# A nanobody against a bacterial immunity protein 35 domain

The target is a bacterial immunity protein 35 domain-containing protein, of which the sequence here may be a single domain. The site under study spans helices, strands and connecting loops.

Target sequence: MSKAITLIEAKIKAYAYLKENPVLINRMELIIIDEYTIEFEYGWAFFYQTKKFIETGDIFDAIVVGALIVNKFTGNLFETGTARTAEEYIEEYVEECRSKF

Starting nanobody (VHH): QVQLVESGGGSVQAGGSLRLSCAASGSTGFIGLWGWFRQAPGKEREGVAALFRGIRKPYYADSVKGRFTVSLDNAKNTVYLQMNSLKPEDTALYYCAARVAVGSSSDPGGYKDYWGQGTQVTVSA

Modelled complex:
């Protein structure tokens, strides 16, 4: 019986992933925007942005990054691309998980 | 390689509405972020609204929340700014901007930023 992790545990994993990127951490503080989090069948997609952009609204303080998917059953983290919507990436992720039936 | 052309500016009385358009052309498939800025004479440029390709909810500056709405027509590569309940302090030159990621995932500093020429919005008391 696999035990699903909680949203709090998944968010901790997402922040740990962000801390491992010293270029981004050293240049800017990154915040997960809780109200944008998407929960779906296999876990969560988190969205993050610089604290400075949240404070200023200046797009040149913002970064262009994908969502962070954390699988609630495996704990694995996947960062999406930026060329499509998060919903499209989540749909592909779900299809990939289901094809292992 | 991206050109941005704003339109829709003009003069209105306080309480009026205007809709700005920003049409993008060229190599537009990788625009990840659109923004609207404004600059009044003698003031610094300020961000007004931003729209991320991957995020459903746009960002708005506090001074325009509830009055301004940004939207995107992906098919036309055109972003809009609907401005309602306009005030004289909204008078400014409004700019559209776009940020394109041109690097790889292993080169995070690979952005190219593009600006429009601006469109004037004048709100009289």
């Amino acid at each position: 019986m696999s035990k699903a992790i909680t949203l709090i545990e998944a968010k901790i994993k997402a922040y740990a992933y962000l801390k491992e990127n010293p270029v981004l951490i050293n240049r800017m503080e990154l915040i997960i925007i809780d109200e944008y989090t998407i929960e779906f069948e296999y876990g969560w997609a988190f969205f993050y942005q610089t604290k400075k952009f949240i404070e200023t609204g200046d797009i040149f303080d913002a970064i262009v990054v994908g969502a962070l998917i954390v699988n609630k059953f495996t704990g694995n983290l996947f960062e999406t691309g930026t060329a499509r919507t998060a919903e499209e990436y989540i749909e592909e992720y779900v299809e990939e998980c289901r094809s292992k039936f | 390689q991206v050109q941005l052309v704003e339109s829709g500016g003009g003069s209105v009385q306080a309480g009026g509405s205007l809709r700005l358009s920003c049409a993008a052309s060229g190599s537009t498939g990788f625009i990840g972020l659109w923004g609207w800025f404004r600059q009044a004479p003698g003031k610094e440029r300020e961000g007004v609204a931003a729209l991320f390709r991957g995020i459903r909810k746009p960002y708005y500056a506090d001074s325009v929340k509830g009055r301004f709405t940004v939207s995107l027509d992906n098919a036309k590569n055109t972003v809009y700014l609907q401005m309602n309940s306009l005030k004289p302090e909204d008078t400014a030159l409004y700019y559209c901007a776009a940020r394109v990621a041109v690097g790889s995932s292993s080169d995070p500093g690979g952005y190219k930023d593009y600006w429009g020429q601006g469109t004037q919005v004048t709100v009289s008391a």

Every structure and binding effect described here comes from computation, and none is an experimental result. Residues are numbered sequentially along each chain, not by an antibody scheme. Each variant is made from, and compared with, the best design so far, called the incumbent.

## Across the CDR loops

Variant 1 combines F52V in CDR2 with Y111F in CDR3, and predicted binding is weaker. The binder loses an aromatic ring at one position and a hydroxyl at the other. Neither the starting design nor this variant is placed reliably on the target, so contacts cannot explain the result.

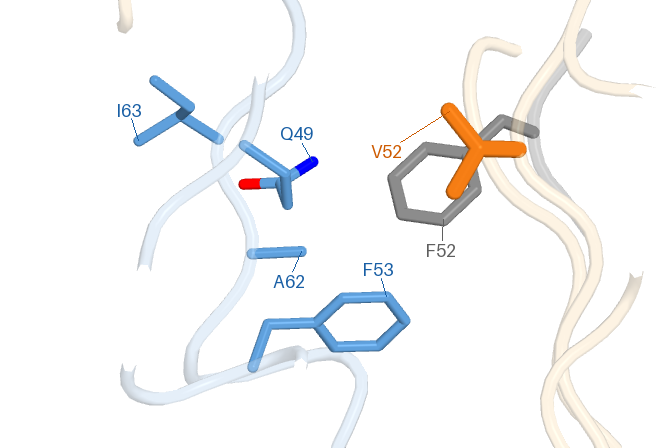
F52V near target Gln49, Phe53 and Ala62, with the old side chain gray, the new one orange and target residues blue. Here and below, any dashes link polar atoms that lie close in one sampled model; a bond that most other predictions lack is treated as absent in the text.

Variant 2, with Y59F in CDR2 and Y111P in CDR3, leaves predicted binding essentially unchanged. Proline restricts the backbone, but with the complex still uncertain, this says little about what the loop tolerates. The starting design remains the incumbent.

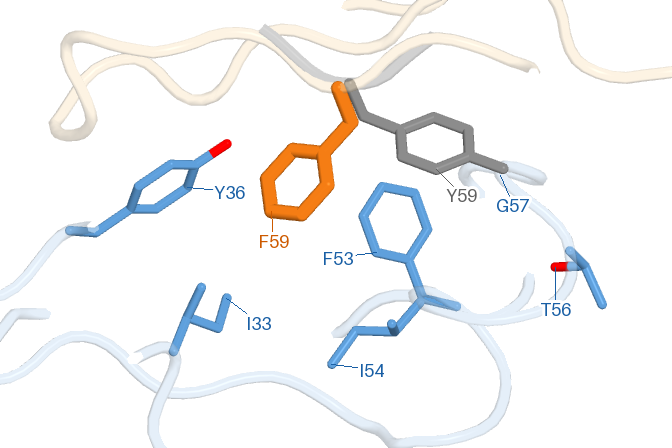
Y59F with target Tyr36, Phe53 and Gly57.

In variant 3, the CDR3 substitution R99Y is computed to be unfavorable. A flexible cation becomes a neutral ring. The result suggests a preference for arginine, though there is no dependable geometry to show why.

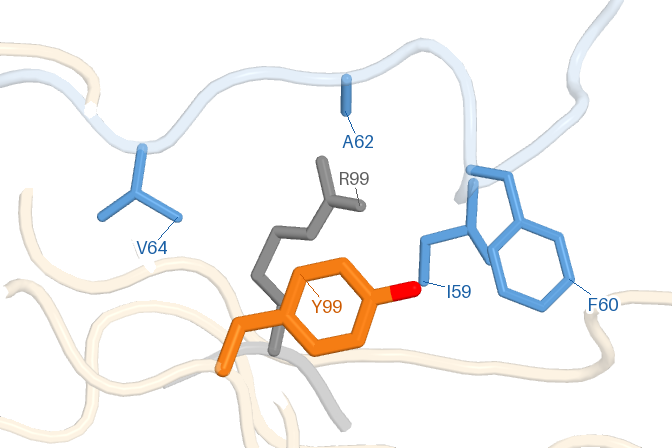
R99Y with target Ile59, Phe60, Ala62 and Val64.

Variant 4 carries Y59I and Y111I, and the modelled interaction gets weaker. Both binder tyrosines become branched aliphatic residues. The binding mode remains unresolved, and the two effects cannot be separated.

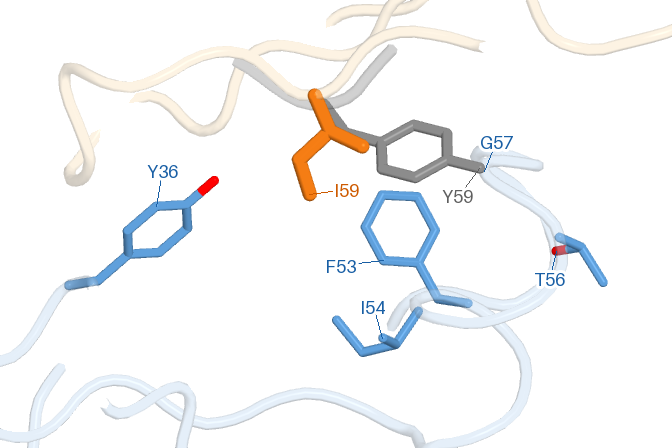
Y59I beside target Tyr36, Phe53 and Gly57.

With L33M in CDR1 and A50Y in CDR2, variant 5 has reduced predicted binding. Alanine to tyrosine is much the larger change in size, but there are no trustworthy contacts to implicate either substitution.

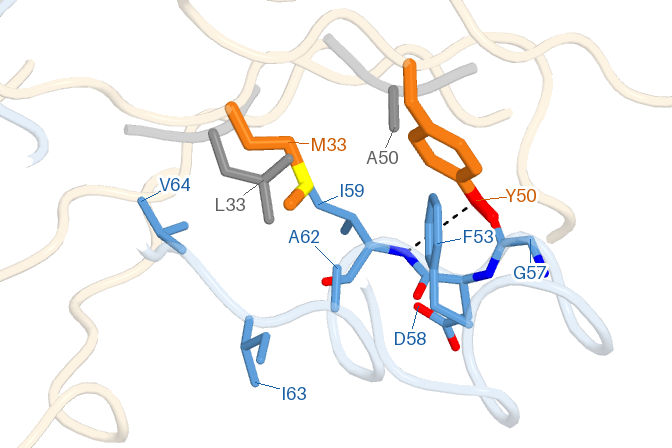
A50Y and L33M with target Phe53, Ile59 and Val64.

## The CDR2 loop

Variant 6 introduces R56Y, and predicted binding is about the same. Exchanging the charge for a phenol ring leaves the nanobody's placement unsettled, and the substitution is not kept.

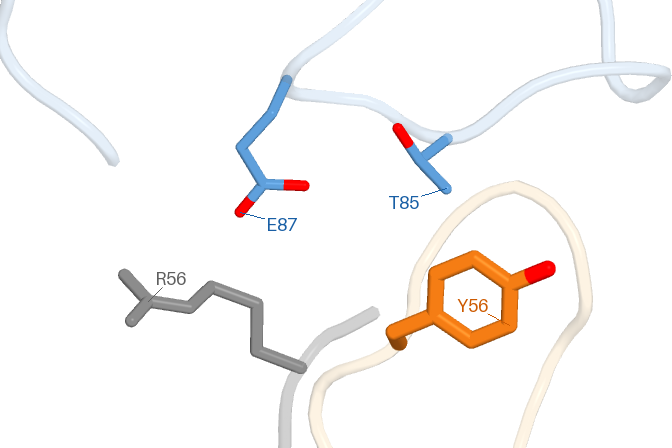
R56Y near target Thr85 and Glu87.

Variant 7 pairs F52L with Y59D and is computed to be unfavorable. The binder gives up two aromatic rings and gains a negative charge, again without a reliable complex to interpret.

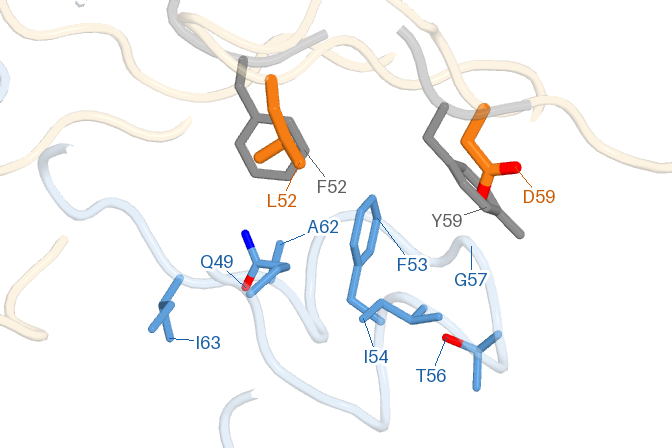
F52L and Y59D with target Gln49, Phe53, Gly57 and Ala62.

Variant 8 makes the substitution I55F, and predicted binding is stronger. The nanobody now adopts a credible pose, with its Phe55 against target Tyr36 and Phe47. A flat ring plausibly fits this aromatic patch better than branched isoleucine and helps anchor the loop. This variant replaces the starting design as the incumbent.

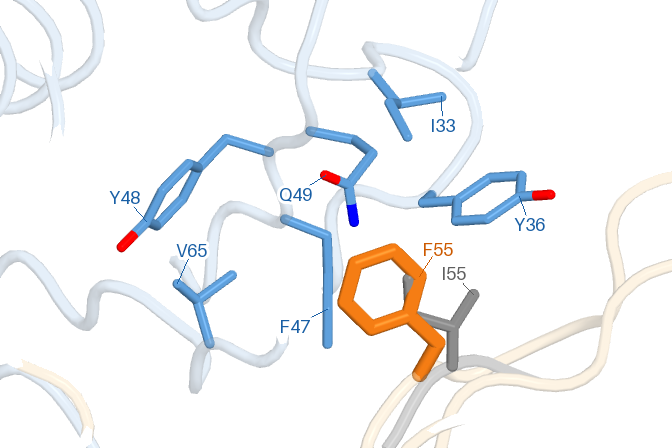
I55F among target Tyr36, Phe47, Gln49 and Val65.

## CDR1 and its neighbouring loops

In variant 9, G32F in CDR1 and S106F in CDR3 make the modelled interaction weaker. In the incumbent, binder Gly32 only grazes target Val64, and binder Ser106 has no consistent partner. With both phenylalanines present, the pose is no longer well defined. Either ring could be responsible.

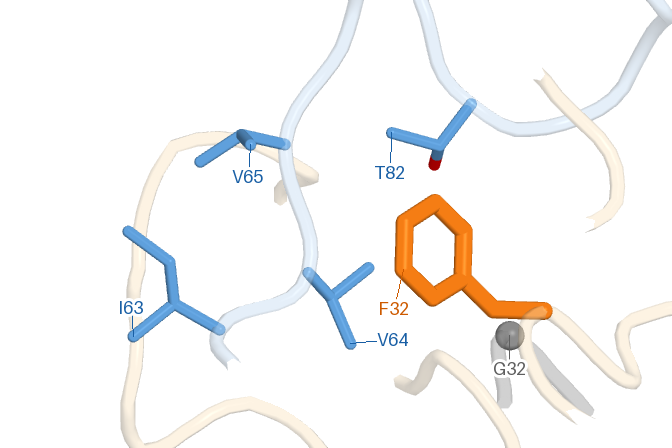
G32F near target Ile63, Val64, Val65 and Thr82.

Variant 10 combines G32Y in CDR1 with G54D in CDR2, and predicted binding is improved. Both glycines make only glancing contact in the incumbent. Binder Tyr32 now rests on target Val64 and hydrogen bonds to the Val65 backbone, while binder Asp54 lies against target Thr85 and Ala86, though close to the like charge of Glu87.

The pose also shifts. Binder Phe30 meets target Arg84 and Thr85, and binder Arg99 gains a hydrogen bond to the target Ile59 backbone. In exchange, binder Leu33 leaves target Val64, binder Arg56 leaves target Ile38, and the binder Pro58 backbone loses its hydrogen bond to target Tyr36. The gain may come from either new side chain or from the rearrangement. Both substitutions carry forward.

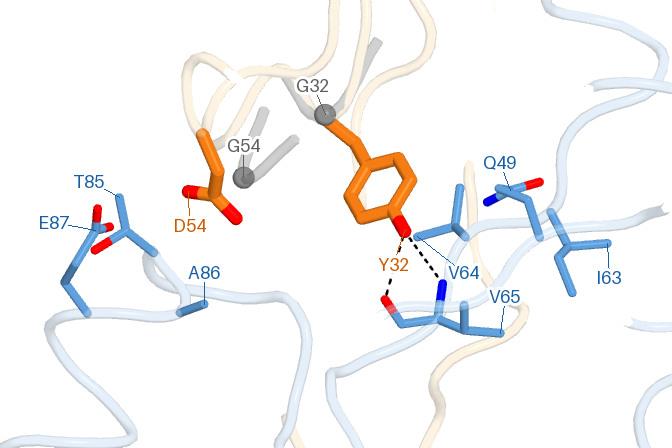
G54D and G32Y with target Val64, Val65, Thr85, Ala86 and Glu87, the old binder laid onto the new pose.

Variant 11 places R99E in CDR3, and predicted binding is much weaker. The incumbent's Arg99 hydrogen bonds to the backbone of target Ile59 and Ala62 and lies along Phe60 and Val64. With glutamate, no reliable pose remains. Glutamate is shorter and cannot donate hydrogen bonds to backbone carbonyls. Together with R99Y, this suggests that the position needs arginine's combination of reach and donor groups.

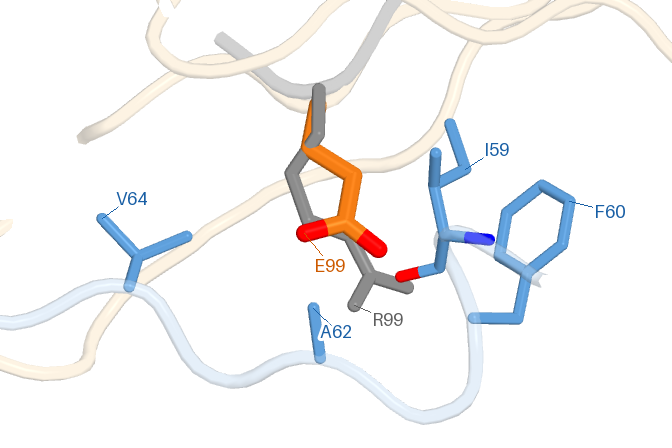
R99E beside target Ile59, Phe60, Ala62 and Val64.

Variant 12 carries Y32D and D54N, and the modelled interaction gets stronger. Binder Asp32 still touches target Val64 but lacks tyrosine's hydrogen bond to the Val65 backbone. Binder Asn54 now bonds to that backbone and also forms a main-chain hydrogen bond with target Ala86.

The nanobody moves again. Its Leu33 returns to target Val64, its Ala97 meets target Phe60, and its Arg99 bonds to the Phe60 backbone. Meanwhile its Phe30 leaves target Arg84 and Thr85, and its Phe37 leaves Phe60. A neutral amide at position 54 probably helps by supplying a donor and removing repulsion from target Glu87, although neither substitution is tested alone. This variant becomes the incumbent.

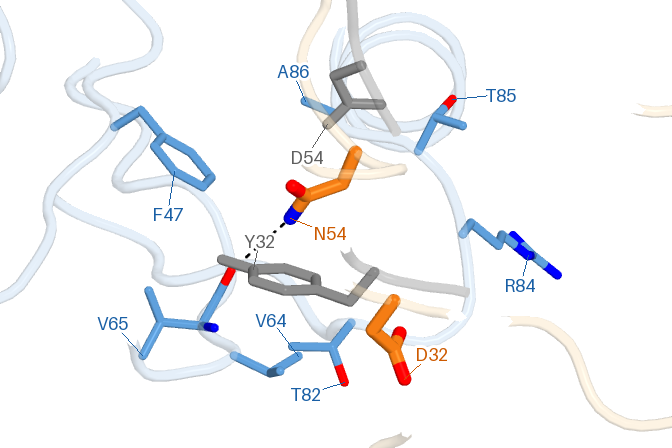
D54N and Y32D with target Val64, Val65, Thr82 and Ala86.

With A98W in CDR3, variant 13 shows no real change in predicted binding. Binder Ala98 brushes target Ile59 and Phe60, and the much larger tryptophan only brushes Ile59. Elsewhere, binder Phe37 regains target Phe60, binder Gly47 forms a main-chain hydrogen bond with target Thr56, and binder Lys57 forms a salt bridge with target Glu35. Why these additions bring no net gain is unclear, and Ala98 stays.

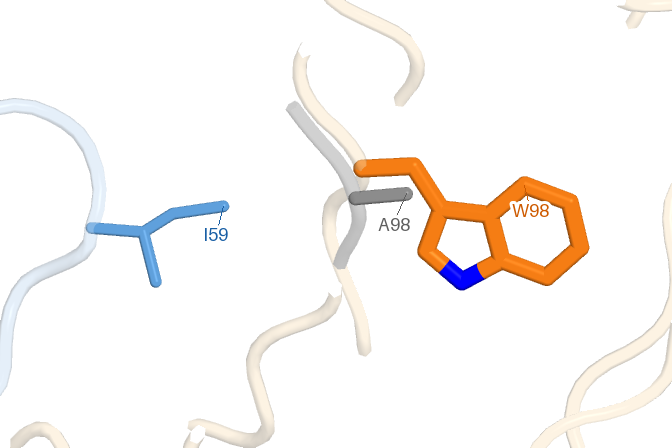
A98W near target Ile59.

## CDR2 along target Tyr36 and Phe53

Variant 14 combines A50I and K57I, and predicted binding is sharply reduced. In the incumbent, binder Ala50 sits against target Phe53, while binder Lys57 lies on target Glu35 and Tyr36 and hydrogen bonds to Tyr36 through its own backbone. The variant cannot be placed with confidence. Crowding at position 50 would fit both this result and the variant containing A50Y, but neither isolates that position.

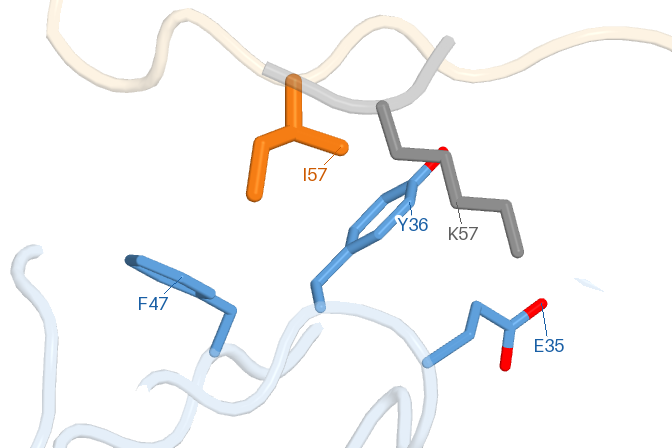
K57I with target Glu35, Tyr36 and Phe47.

Variant 15, K57E alone, leaves predicted binding about unchanged. Binder Glu57 keeps contact with target Tyr36 and loses it with Glu35. The positive charge therefore seems dispensable, although this does not show that branched isoleucine is tolerated. The incumbent keeps Lys57.

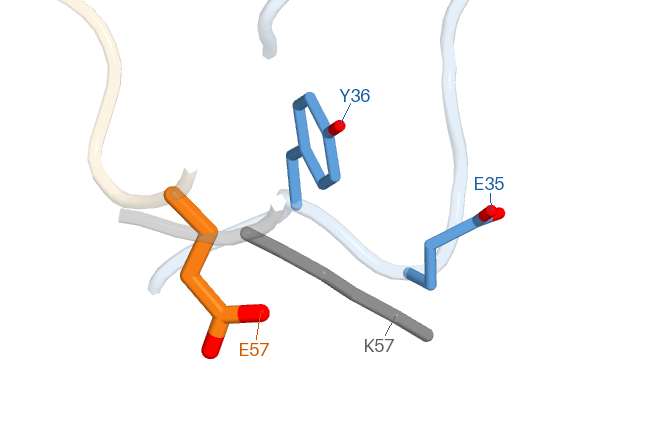
K57E beside target Glu35 and Tyr36.

In variant 16, R56H is computed to be favorable. Binder Arg56 forms a salt bridge with target Glu87. Histidine gives this up, hydrogen bonds to the target Tyr36 backbone and nestles against Tyr36, Ile38 and Phe47. A compact polar ring on this patch appears to be worth more than the charge pair. The neutral result for R56Y may reflect either tyrosine's different shape or the unsettled pose of the starting design. His56 is carried forward.

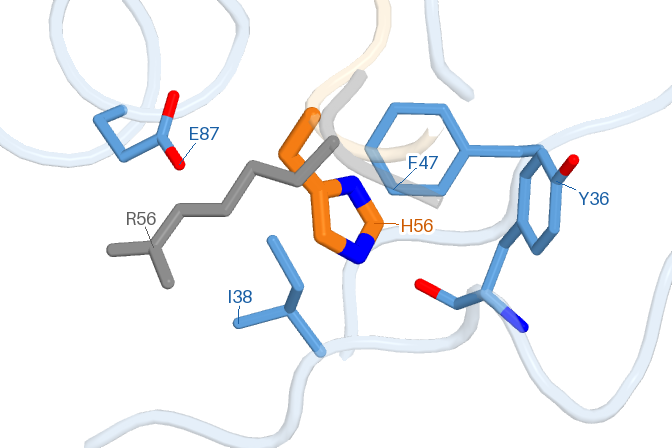
R56H with target Tyr36, Ile38, Phe47 and Glu87.

Variant 17 introduces F52R, and the modelled interaction gets far weaker. Binder Phe52 presses against target Gln49, Phe53 and Ala62, whereas the arginine variant has no dependable pose. The likely cost is the loss of aromatic packing, compounded by a charge on a largely nonpolar surface. The variants containing F52V and F52L agree with a need for the ring, though each carries a second substitution.

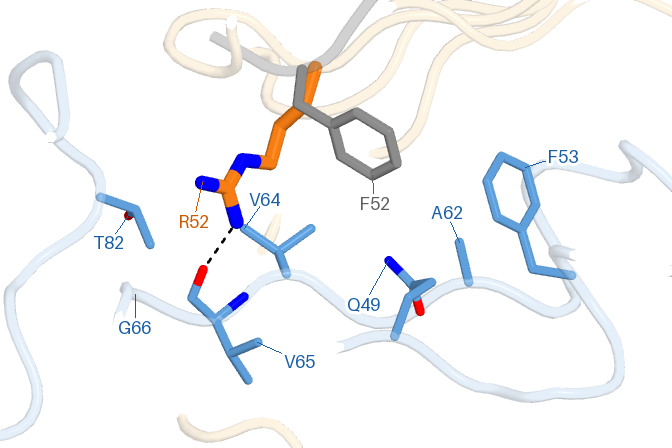
F52R among target Gln49, Phe53, Ala62 and Val64.

## The whole interface

The best design overall is variant 16, which differs from the start by G32D, G54N, I55F and R56H. Its predicted binding is far stronger than that of the starting design, and its interface is modelled with moderate confidence.

Final sequence: QVQLVESGGGSVQAGGSLRLSCAASGSTGFIDLWGWFRQAPGKEREGVAALFRNFHKPYYADSVKGRFTVSLDNAKNTVYLQMNSLKPEDTALYYCAARVAVGSSSDPGGYKDYWGQGTQVTVSA

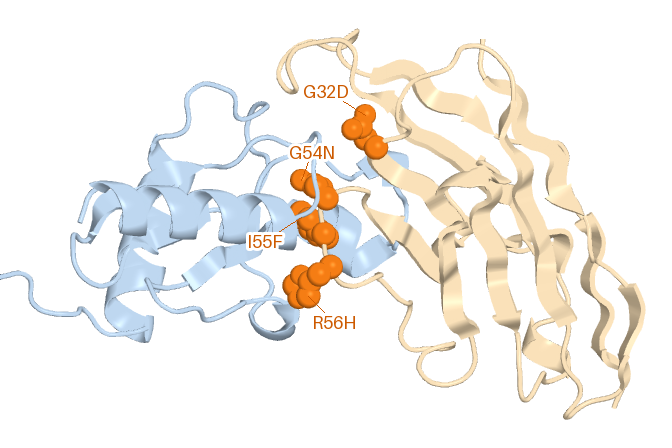
The final complex, with the target pale blue, the binder pale orange and the side chains that differ from the start as orange spheres.

The predictions favor a binder that covers the target's aromatic patches and hydrogen bonds to its exposed backbone, largely through CDR2. The clearest preferences are phenylalanine at binder position 55 and histidine at 56, both against target Tyr36 and Phe47, and phenylalanine at 52 against target Phe53. In CDR3, they favor arginine at 99, which reaches the backbone of target Phe60 and Ala62. Binder Phe37, Ala97, Asp113 and Trp115 also surround Phe60, though none is varied here.

Evidence from paired substitutions is less direct. It points to a small residue at binder position 50 and a neutral amide at 54, where it can engage the backbone of target Val65 and Ala86. At binder position 32, either tyrosine or aspartate can contact target Val64.

The predictions disfavor replacing binder Phe52 or Arg99, especially with a new or reversed charge, and possibly adding bulk at position 50. They show no benefit from tryptophan at 98 or a charge reversal at 57. Overall, they favor well-fitted rings and hydrogen bonds to the target backbone over salt bridges to its glutamates.